The binder covered a mixed surface on a DUF835 domain-containing protein from a Poribacteria bacterium. Helices and a short connecting loop presented hydrophobic, polar and basic side chains, while the neighbouring N-terminal stretch added aromatic rings and acidic groups. All structures and binding outcomes here were computed, and none was measured.

Target sequence: MFQWNFQNNDDNILLDDISDEEQRCILEKVAKGLVRRRLTAPAIFFLEVCKPLNFLGSQFLIAIAPFVQSLLPLHDYRKFALIIERDSNVEELITLIEDFSKKEGKGAKGQEG

Starting antibody Fv: VH: QVQLQESGPGLVKPSETLSLTCTVSGFSNRLEFFHWVRQAPGKGLEWLGVIGLDGYIKYNTPFTSRLTISVDTSKNQFSLKLSSVTAADTAVYYCARDENNPLKHWGQGTLVTVSS VL: EIVLTQSPDFQSVTPKEKVTITCRASQSVGTYLHWYQQKPDQSPKLLIKHASKLASGIPSRFSGSGSGTDFTLTINSLEAEDAATYYCQQSNYSEWTFGQGTKLEIK

In silico complex, binder last:
Amino acid sequence: MFQWNFQNNDDNILLDDISDEEQRCILEKVAKGLVRRRLTAPAIFFLEVCKPLNFLGSQFLIAIAPFVQSLLPLHDYRKFALIIERDSNVEELITLIEDFSKKEGKGAKGQEG
Amino acid sequence: QVQLQESGPGLVKPSETLSLTCTVSGFSNRLEFFHWVRQAPGKGLEWLGVIGLDGYIKYNTPFTSRLTISVDTSKNQFSLKLSSVTAADTAVYYCARDENNPLKHWGQGTLVTVSS
Amino acid sequence: EIVLTQSPDFQSVTPKEKVTITCRASQSVGTYLHWYQQKPDQSPKLLIKHASKLASGIPSRFSGSGSGTDFTLTINSLEAEDAATYYCQQSNYSEWTFGQGTKLEIK
């Protein structure tokens, strides 16, 4: 099994170099994008399935790429990959998807997704 | 240390598919992203697209209908296929590895000529 | 979609002079702007990353500045080996773009 090291030299970013506010901003971009593309149910299902399996970073990234690859430019995607290594951030992403889905359902009929 | 080497046919007929492979030596366990960039003779650099080892893919918009980038991690290779080529696709093709956005490591480039 | 316009397109310069090359983006790219040097028949070489950070192994006579839409590459005391074409490149958006290039020659 191939496992990536996300933390080592000056040509990589570290999770601790990303402020809490930027981490949330990136998670919000992904959540909004998934909801607008009507991918709420498959995204939540996938995230919930992966969470209890203590998913490895490389296999998790391979599996989520189809859902997120069009939502982020590479520099944000690189940060997102680090952010979701922590289970608490995956839980926050699920919460954000649910929250944005509720807002879209209440008054978002006819908005572009 | 990472080294990149492009390979493929130097001559391709119009309307056919240009196919190139980039072989990476010194491959690491890091999540890495690799790019294709081309340069027509006497012209500037043109970004074609990126692929990540996790399957992340982006293409430059003019090429989305003709361009396919793929990865074979078992061979440490990334590939480019450009269909329906014309003389305008004659260029030196580079593969490159980014280093947190900028392209730090470049292959030496391979000239592909599209000619009858 | 994001156009990077370099100035000048070409400049013939005397050794030891200070050289300034500009890059203007059609939309803000933040600090996701990088500079490359390319000598004839060679691959591009990274000079400046993230607008102002010198890449490893690059002489200190090279420097970069700017953010948003206006960026500058400076060579403080030109050496003969600096004759090359210089490109800016943005990585802020999904599609990456290069400037058209600036060719420097030695008088």

Residues are numbered sequentially along each chain, not by an antibody convention. Each design was made from the current lead and compared with it, beginning with the starting Fv.

## Design 1: heavy-chain L31Q/F33Y

In CDR-H1, L31 lay against target W4 and F6, and F33 against target L74, Y77 and R78. For the L31Q/F33Y variant, the predicted strength of binding stayed about the same, and the lead was kept. Q31 only grazed target R78, A81 and L82, while Y33 retained L74 and R78. Heavy-chain L53 lost target W4, and heavy-chain D54 its hydrogen bond to target Y77. These losses left the tie unexplained.

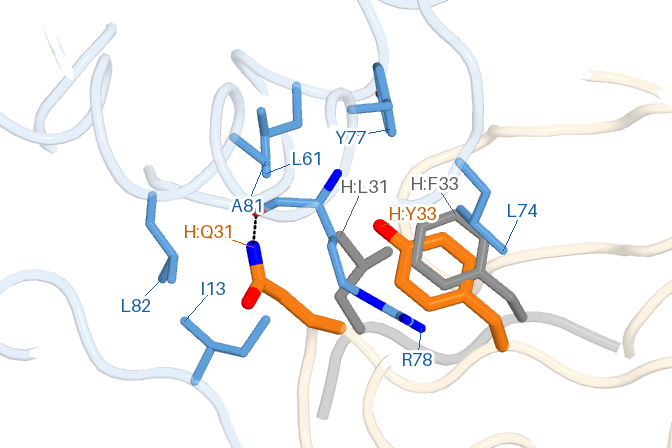
Heavy-chain L31Q/F33Y near target L74, Y77 and R78, with old side chains gray, new ones orange and target residues blue. Dashes in these pictures mark polar contacts in a single prediction; the text goes by what most predictions agree on, which may be fewer bonds.

## Design 2: heavy-chain E99D, light-chain N92H

E99 in CDR-H3 touched target D11 and sat near D10, all three negatively charged. N92 in CDR-L3 hydrogen-bonded to target H75 through both backbone and side chain. Checked in silico, the pair looked like an upgrade and became the current lead. D99 just brushed target R78, and H92 kept the backbone bond. The shorter acid may have eased repulsion, but neither substitution was tested alone.

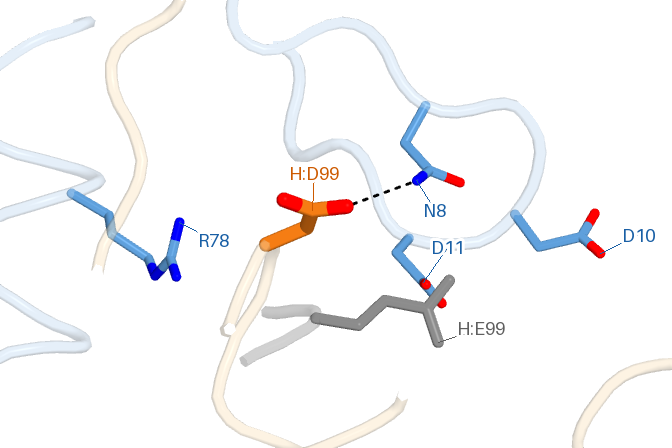
Heavy-chain E99D with target D10, D11 and R78.

## Design 3: heavy-chain F33I, light-chain Y32T

F33 rested on target L74, Y77 and R78, while Y32 in CDR-L1 lay against target H75 and hydrogen-bonded to it and K79. With F33I and Y32T swapped in, the Fv ended up a far weaker predicted binder. No reliable bound structure emerged. Small, branched side chains probably could not span the space the two rings had filled.

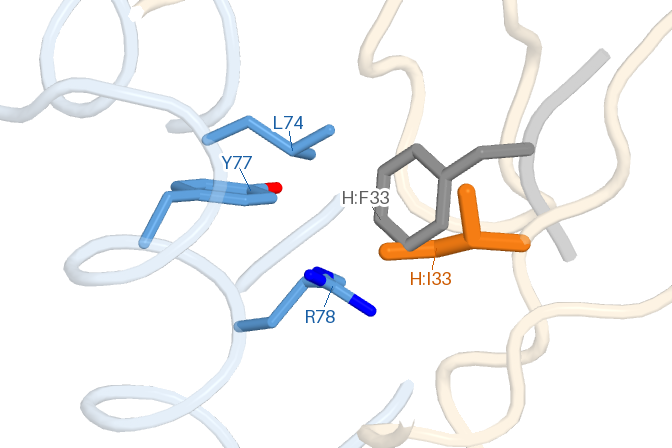
Heavy-chain F33I with target L74, Y77 and R78.

## Design 4: heavy-chain F33W/N100D

F33 occupied the same patch, and N100 in CDR-H3 hydrogen-bonded to the backbone of target D11. When F33W/N100D was applied, contact with the target was expected to weaken sharply. The binding geometry was uncertain. Tryptophan may have crowded the patch, or the new aspartate may have been repelled by target D11.

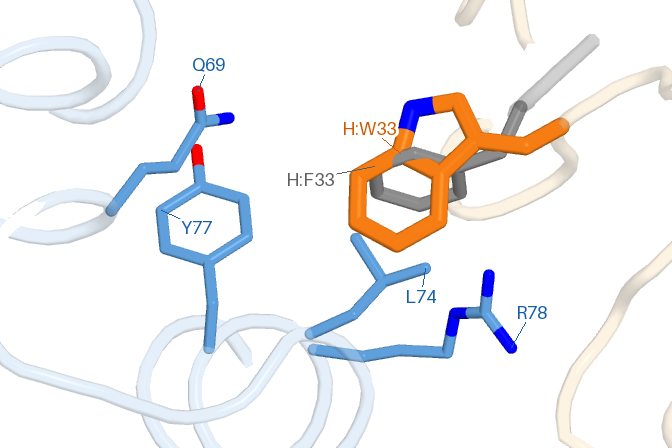
Heavy-chain F33W beside target Q69, L74, Y77 and R78.

## Design 5: heavy-chain D98K/N100D

D98 in CDR-H3 held target R78 through a salt bridge and a backbone hydrogen bond, and N100 bonded to the target D11 backbone. All told, the D98K/N100D variant was predicted to bind far more weakly. It could not be placed with confidence, but both substitutions plausibly brought like charges together: lysine beside arginine, and aspartate beside aspartate.

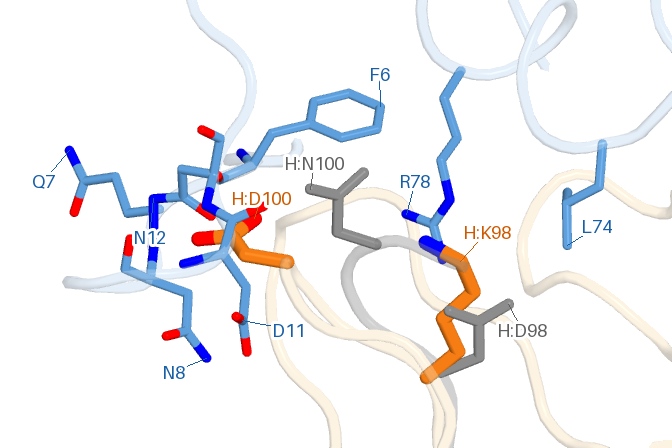
Heavy-chain D98K/N100D, laid onto the earlier design's pose, with target D11 and R78.

## Design 6: heavy-chain R30W/D99Q

R30 in CDR-H1 lay along target Q7 and hydrogen-bonded to its backbone, while D99 scarcely reached target R78. For the R30W/D99Q variant, the computed strength of binding shrank greatly. The new contacts could not be assigned. A bulky indole may have been a poor replacement for a flexible hydrogen-bond donor, although removing the acid could also have mattered.

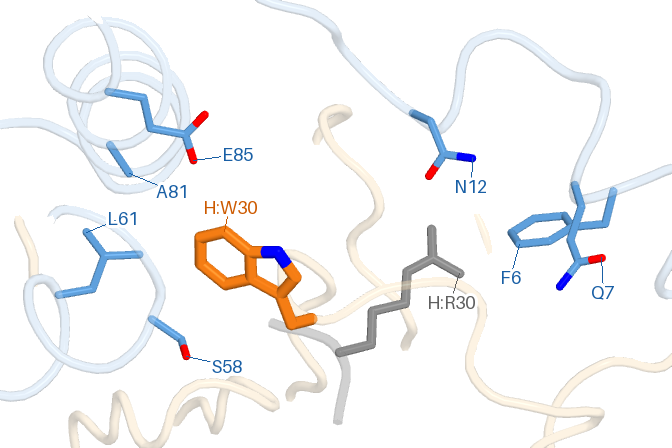
Heavy-chain R30W with target F6, Q7 and N12.

## Design 7: heavy-chain Y56L, light-chain Y32H

Y56 in CDR-H2 nestled against target Q69, L74 and Y77 and hydrogen-bonded to the backbone of L72 and L74. Light-chain Y32 engaged target H75 and K79. Checked computationally, the pair looked like a severe downgrade, with no dependable complex. Leucine lacks tyrosine's flat face and histidine lacks its reach, so either site may have lost its fit.

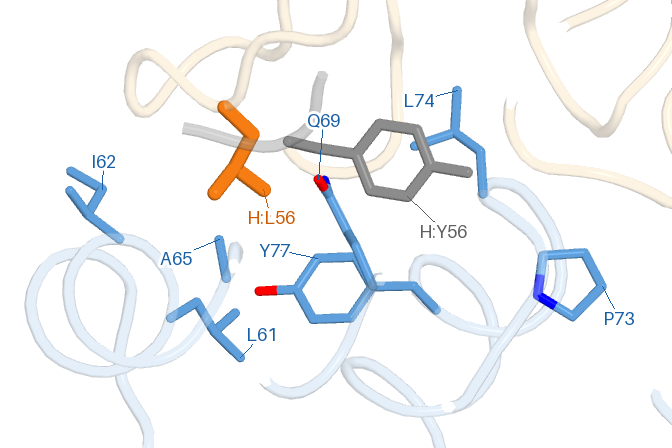
Heavy-chain Y56L among target Q69, L74 and Y77.

## Design 8: heavy-chain R30S/N101Q

R30 contacted target Q7, and N101 in CDR-H3 leaned on target H75. Swapping in R30S/N101Q gave a weaker binder in the prediction. Neither new residue held a steady contact, and heavy-chain L31 came away from target F6. Shortening R30 may have loosened the neighbouring CDR-H1 packing, with the lost H75 contact a possible further cost.

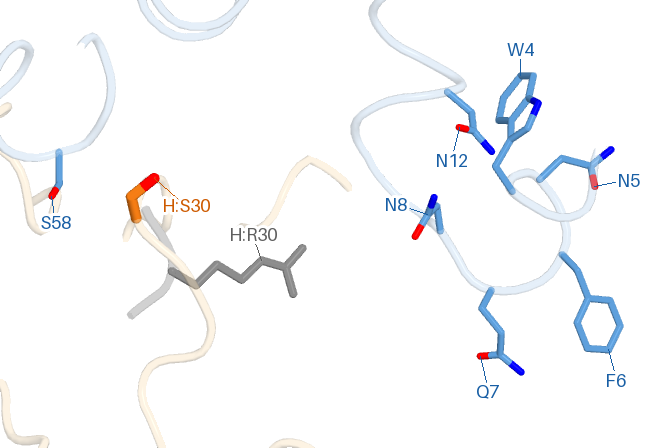
Heavy-chain R30S near target N5, F6 and Q7.

## Design 9: heavy-chain R30S, light-chain S91N

R30 again started on target Q7, while S91 in CDR-L3 skimmed target H75. With both substitutions applied, contact with the target was predicted to weaken. S30 touched target N5 and bonded to its backbone, and N91 remained marginal. Heavy-chain L31 again lost target F6, and heavy-chain D54 lost target W4. The repeated loss suggested that arginine helped position CDR-H1.

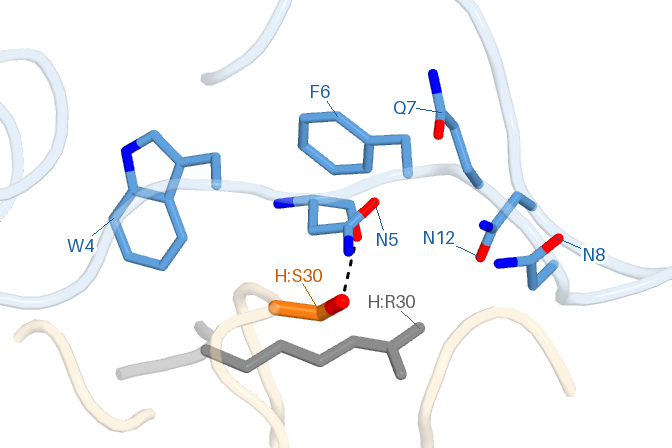
Heavy-chain R30S alongside target W4, N5, F6 and Q7.

## Design 10: heavy-chain G55Q, light-chain S94R

G55 in CDR-H2 lightly touched target A65 and Q69, as S94 in CDR-L3 did target P73. Overall, the variant bound far more weakly in the model, and its placement was unreliable. Such slight original contacts explained little, though these small residues may have left no room for long replacements.

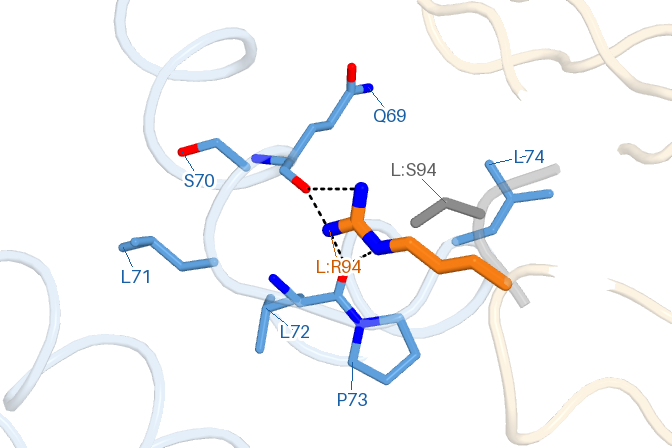
Light-chain S94R with target L72, P73 and L74.

## Design 11: light-chain H92Y/S94L

The H92 backbone hydrogen-bonded to target H75, and S94 bordered target P73. For the H92Y/S94L variant, predicted binding strength fell steeply. No trustworthy structure was available. Both enlargements of S94 had now accompanied large losses, consistent with crowding, but each came with another substitution.

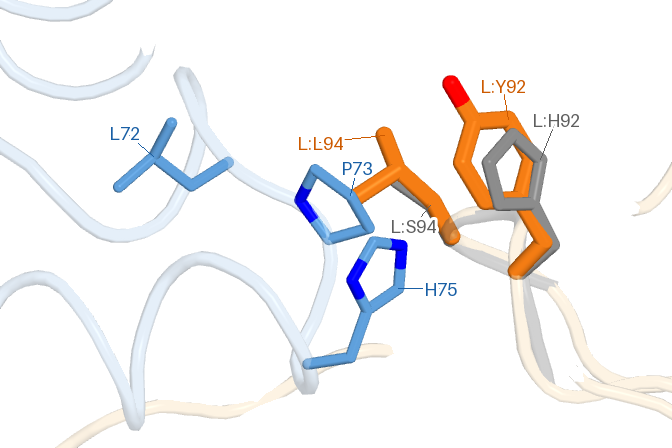
Light-chain H92Y/S94L, superimposed on the earlier design's pose, with target L72, P73 and H75.

## Design 12: heavy-chain K58F/D99E

K58 in CDR-H2 hydrogen-bonded to the backbone of target Q69, and D99 grazed target R78. In silico, K58F/D99E looked like an upgrade, and it became the current lead. F58 only brushed target Q69, and the restored E99 target D10, so the contacts did not account for the gain. Exchanges in both directions at position 99 had accompanied improvement, which cast doubt on relief of repulsion as the explanation for design 2.

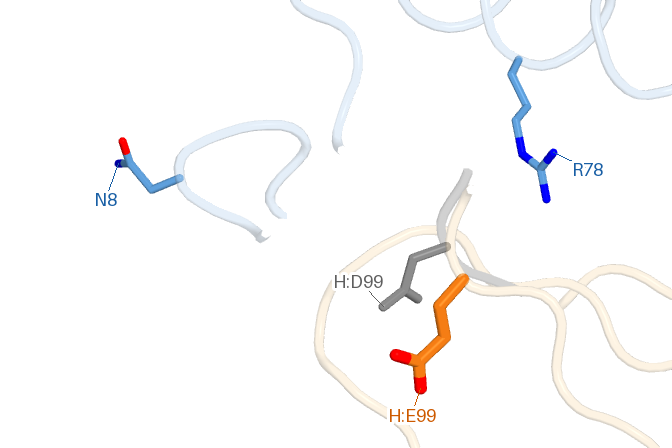
Heavy-chain D99E with target N8 and R78.

## Design 13: heavy-chain L53N, light-chain Y93R

L53 in CDR-H2 sat against target F2 and W4, while Y93 in CDR-L3 hardly met target P73. With these substitutions swapped in, the Fv ended up a weaker predicted binder. N53 kept only W4, R93 stayed peripheral, and light-chain K49 lost a salt bridge to target D11. A polar amide probably suited the aromatic pair less well than leucine.

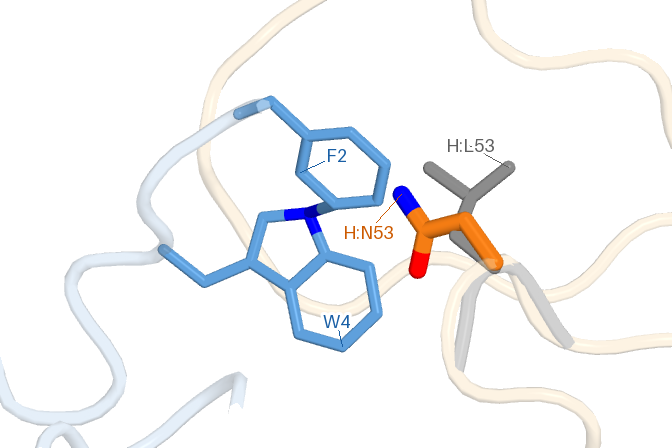
Heavy-chain L53N beside target F2 and W4.

## Design 14: heavy-chain Y56R/D98I

Y56 covered target Q69, L74 and Y77, and D98 paired with target R78. When Y56R/D98I was applied, contact with the target was expected to weaken drastically. The bound arrangement was unresolved. Isoleucine could not form the salt bridge, and arginine likely put a charge against a largely hydrophobic patch.

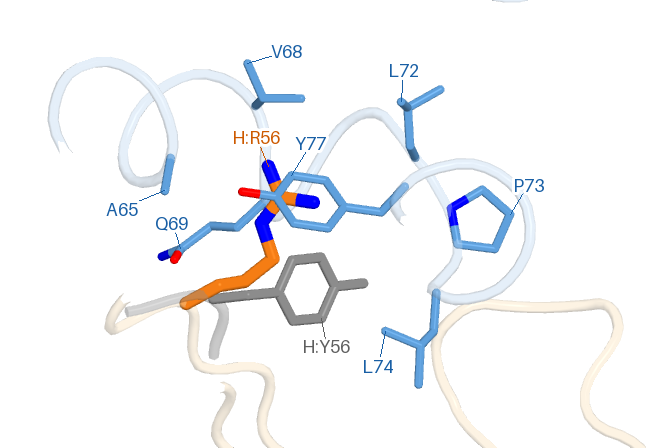
Heavy-chain Y56R, laid onto the earlier design's pose, with target Q69, L74 and Y77.

## Design 15: heavy-chain Y56F/N101D

Besides its ring contacts, Y56 hydrogen-bonded to the target backbone at L72 and L74. N101 had no stable partner in this lead. All told, the Y56F/N101D variant was predicted to bind more strongly, and it became the current lead. F56 gave up those bonds but still lay against target Q69, L74 and Y77, suggesting that the ring mattered more than the hydroxyl. D101 formed a salt bridge with target R78, a plausible though unisolated source of the gain.

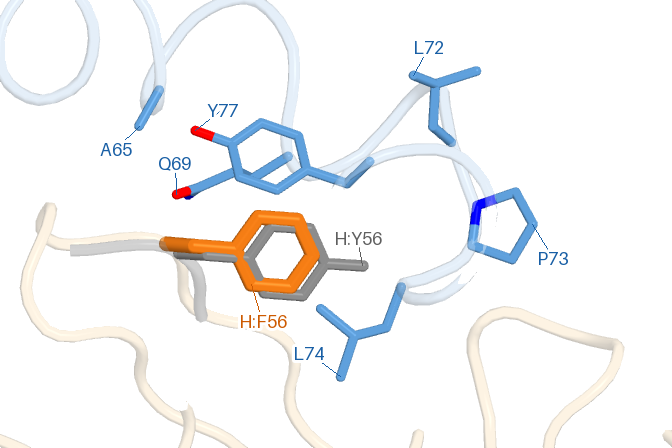
Heavy-chain Y56F with target Q69, L72, L74 and Y77.

## Design 16: heavy-chain L31I/E99T

L31 contacted target W4 and F6, while E99 skirted target N9 and D11. For the L31I/E99T variant, the modelled strength of binding dropped greatly. The Fv shifted: I31 kept only W4, and T99 touched target F6 and hydrogen-bonded to D11. Heavy-chain N29 gained target F6, while heavy-chain R30 lost target N5. Branching close to the backbone at either position may have disturbed the fit more than the new contacts could repay.

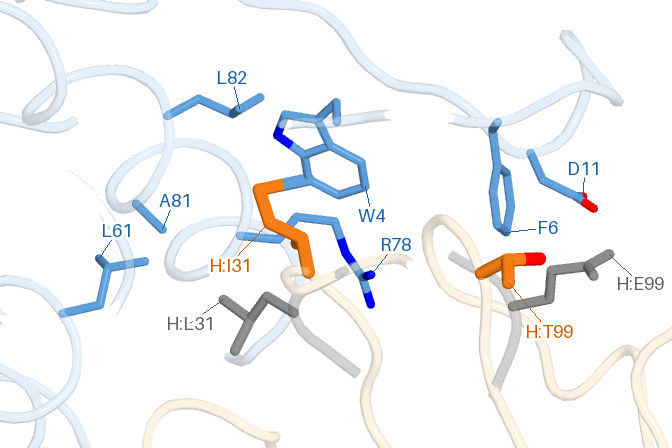
Heavy-chain L31I/E99T with target W4, F6 and D11.

## Design 17: heavy-chain N29P/F33Y

N29 in CDR-H1 shared a backbone-to-backbone hydrogen bond with target W4, and F33 lay on target L74, Y77 and R78. Checked in silico, N29P/F33Y looked like a major downgrade and gave no convincing complex. Since F33Y had been tolerated in design 1, the likelier cause was proline, which restricts the backbone and lacks an amide hydrogen.

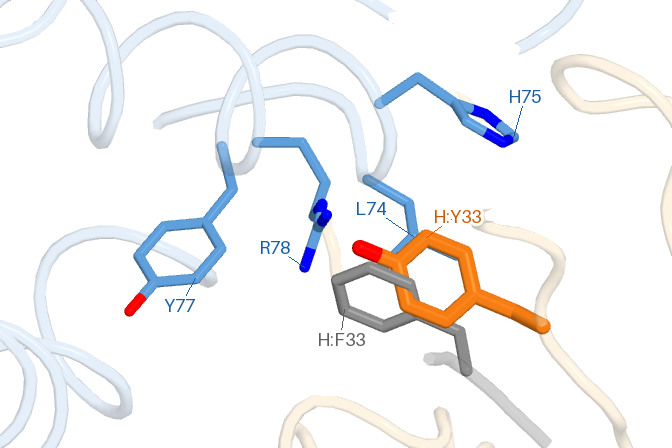
Heavy-chain F33Y near target L74, H75, Y77 and R78.

## Design 18: heavy-chain D54E, light-chain Y32Q

D54 in CDR-H2 fitted against target W4, L61 and Y77, hydrogen-bonding to Y77. Light-chain Y32 both touched and hydrogen-bonded to target H75. Swapping in the pair left a weaker predicted binder. E54 kept L61 and Y77 but lost W4, and Q32 touched H75 without the bond. These losses probably outweighed a new contact between heavy-chain D101 and target H75.

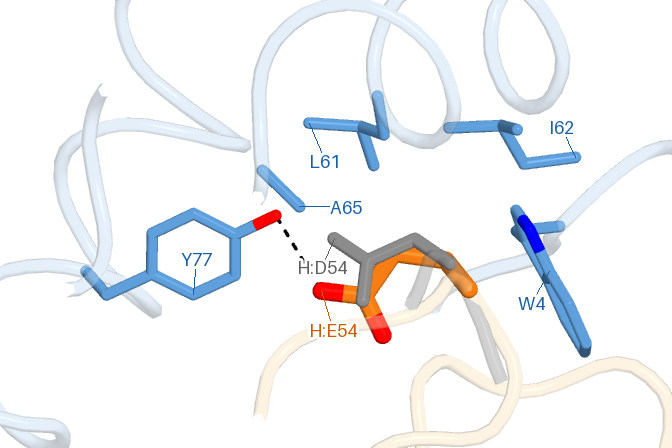
Heavy-chain D54E among target W4, L61 and Y77.

## What the predictions favored

Design 15 was the best overall, with a confidently modelled interface and far stronger predicted binding than the start. It carried heavy-chain Y56F/K58F/N101D and light-chain N92H, with heavy-chain E99 restored.

Final Fv: VH: QVQLQESGPGLVKPSETLSLTCTVSGFSNRLEFFHWVRQAPGKGLEWLGVIGLDGFIFYNTPFTSRLTISVDTSKNQFSLKLSSVTAADTAVYYCARDENDPLKHWGQGTLVTVSS VL: EIVLTQSPDFQSVTPKEKVTITCRASQSVGTYLHWYQQKPDQSPKLLIKHASKLASGIPSRFSGSGSGTDFTLTINSLEAEDAATYYCQQSHYSEWTFGQGTKLEIK

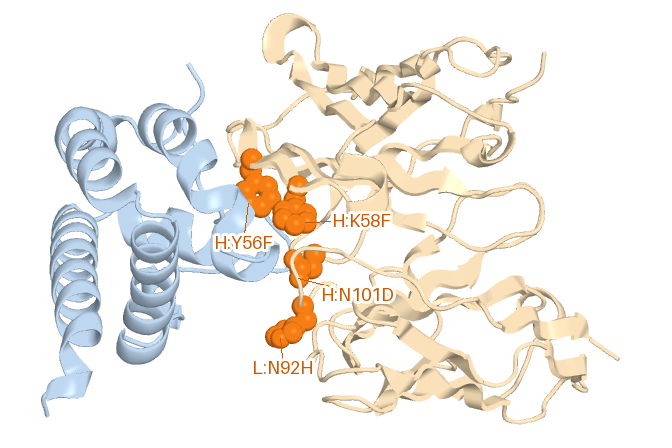
The final complex, with the target pale blue, the binder pale orange and side chains differing from the start as orange spheres.

Because substitutions came in pairs, single-position preferences remained inferences. The predictions favored aromatic rings at heavy-chain 33 and 56 over target L74 and Y77, with phenylalanine sufficient at both and light-chain W96 also covering L74. They favored acids at heavy-chain 98 and 101 around target R78, and light-chain Y32 and the H92 backbone as partners for target H75.

Along the target's N-terminal stretch, they favored heavy-chain L31 and L53 against the aromatic residues, a long polar R30, an N29 backbone free to hydrogen-bond, and a short D54 reaching both target W4 and Y77. Target D11 was met by neutral heavy-chain N100 and positive light-chain K49.

The changes to avoid, by these predictions, were a positive charge at heavy-chain 98, an acid at heavy-chain 100, proline at heavy-chain 29, bulk at heavy-chain 55 or light-chain 94, and replacing the central rings with non-aromatic side chains.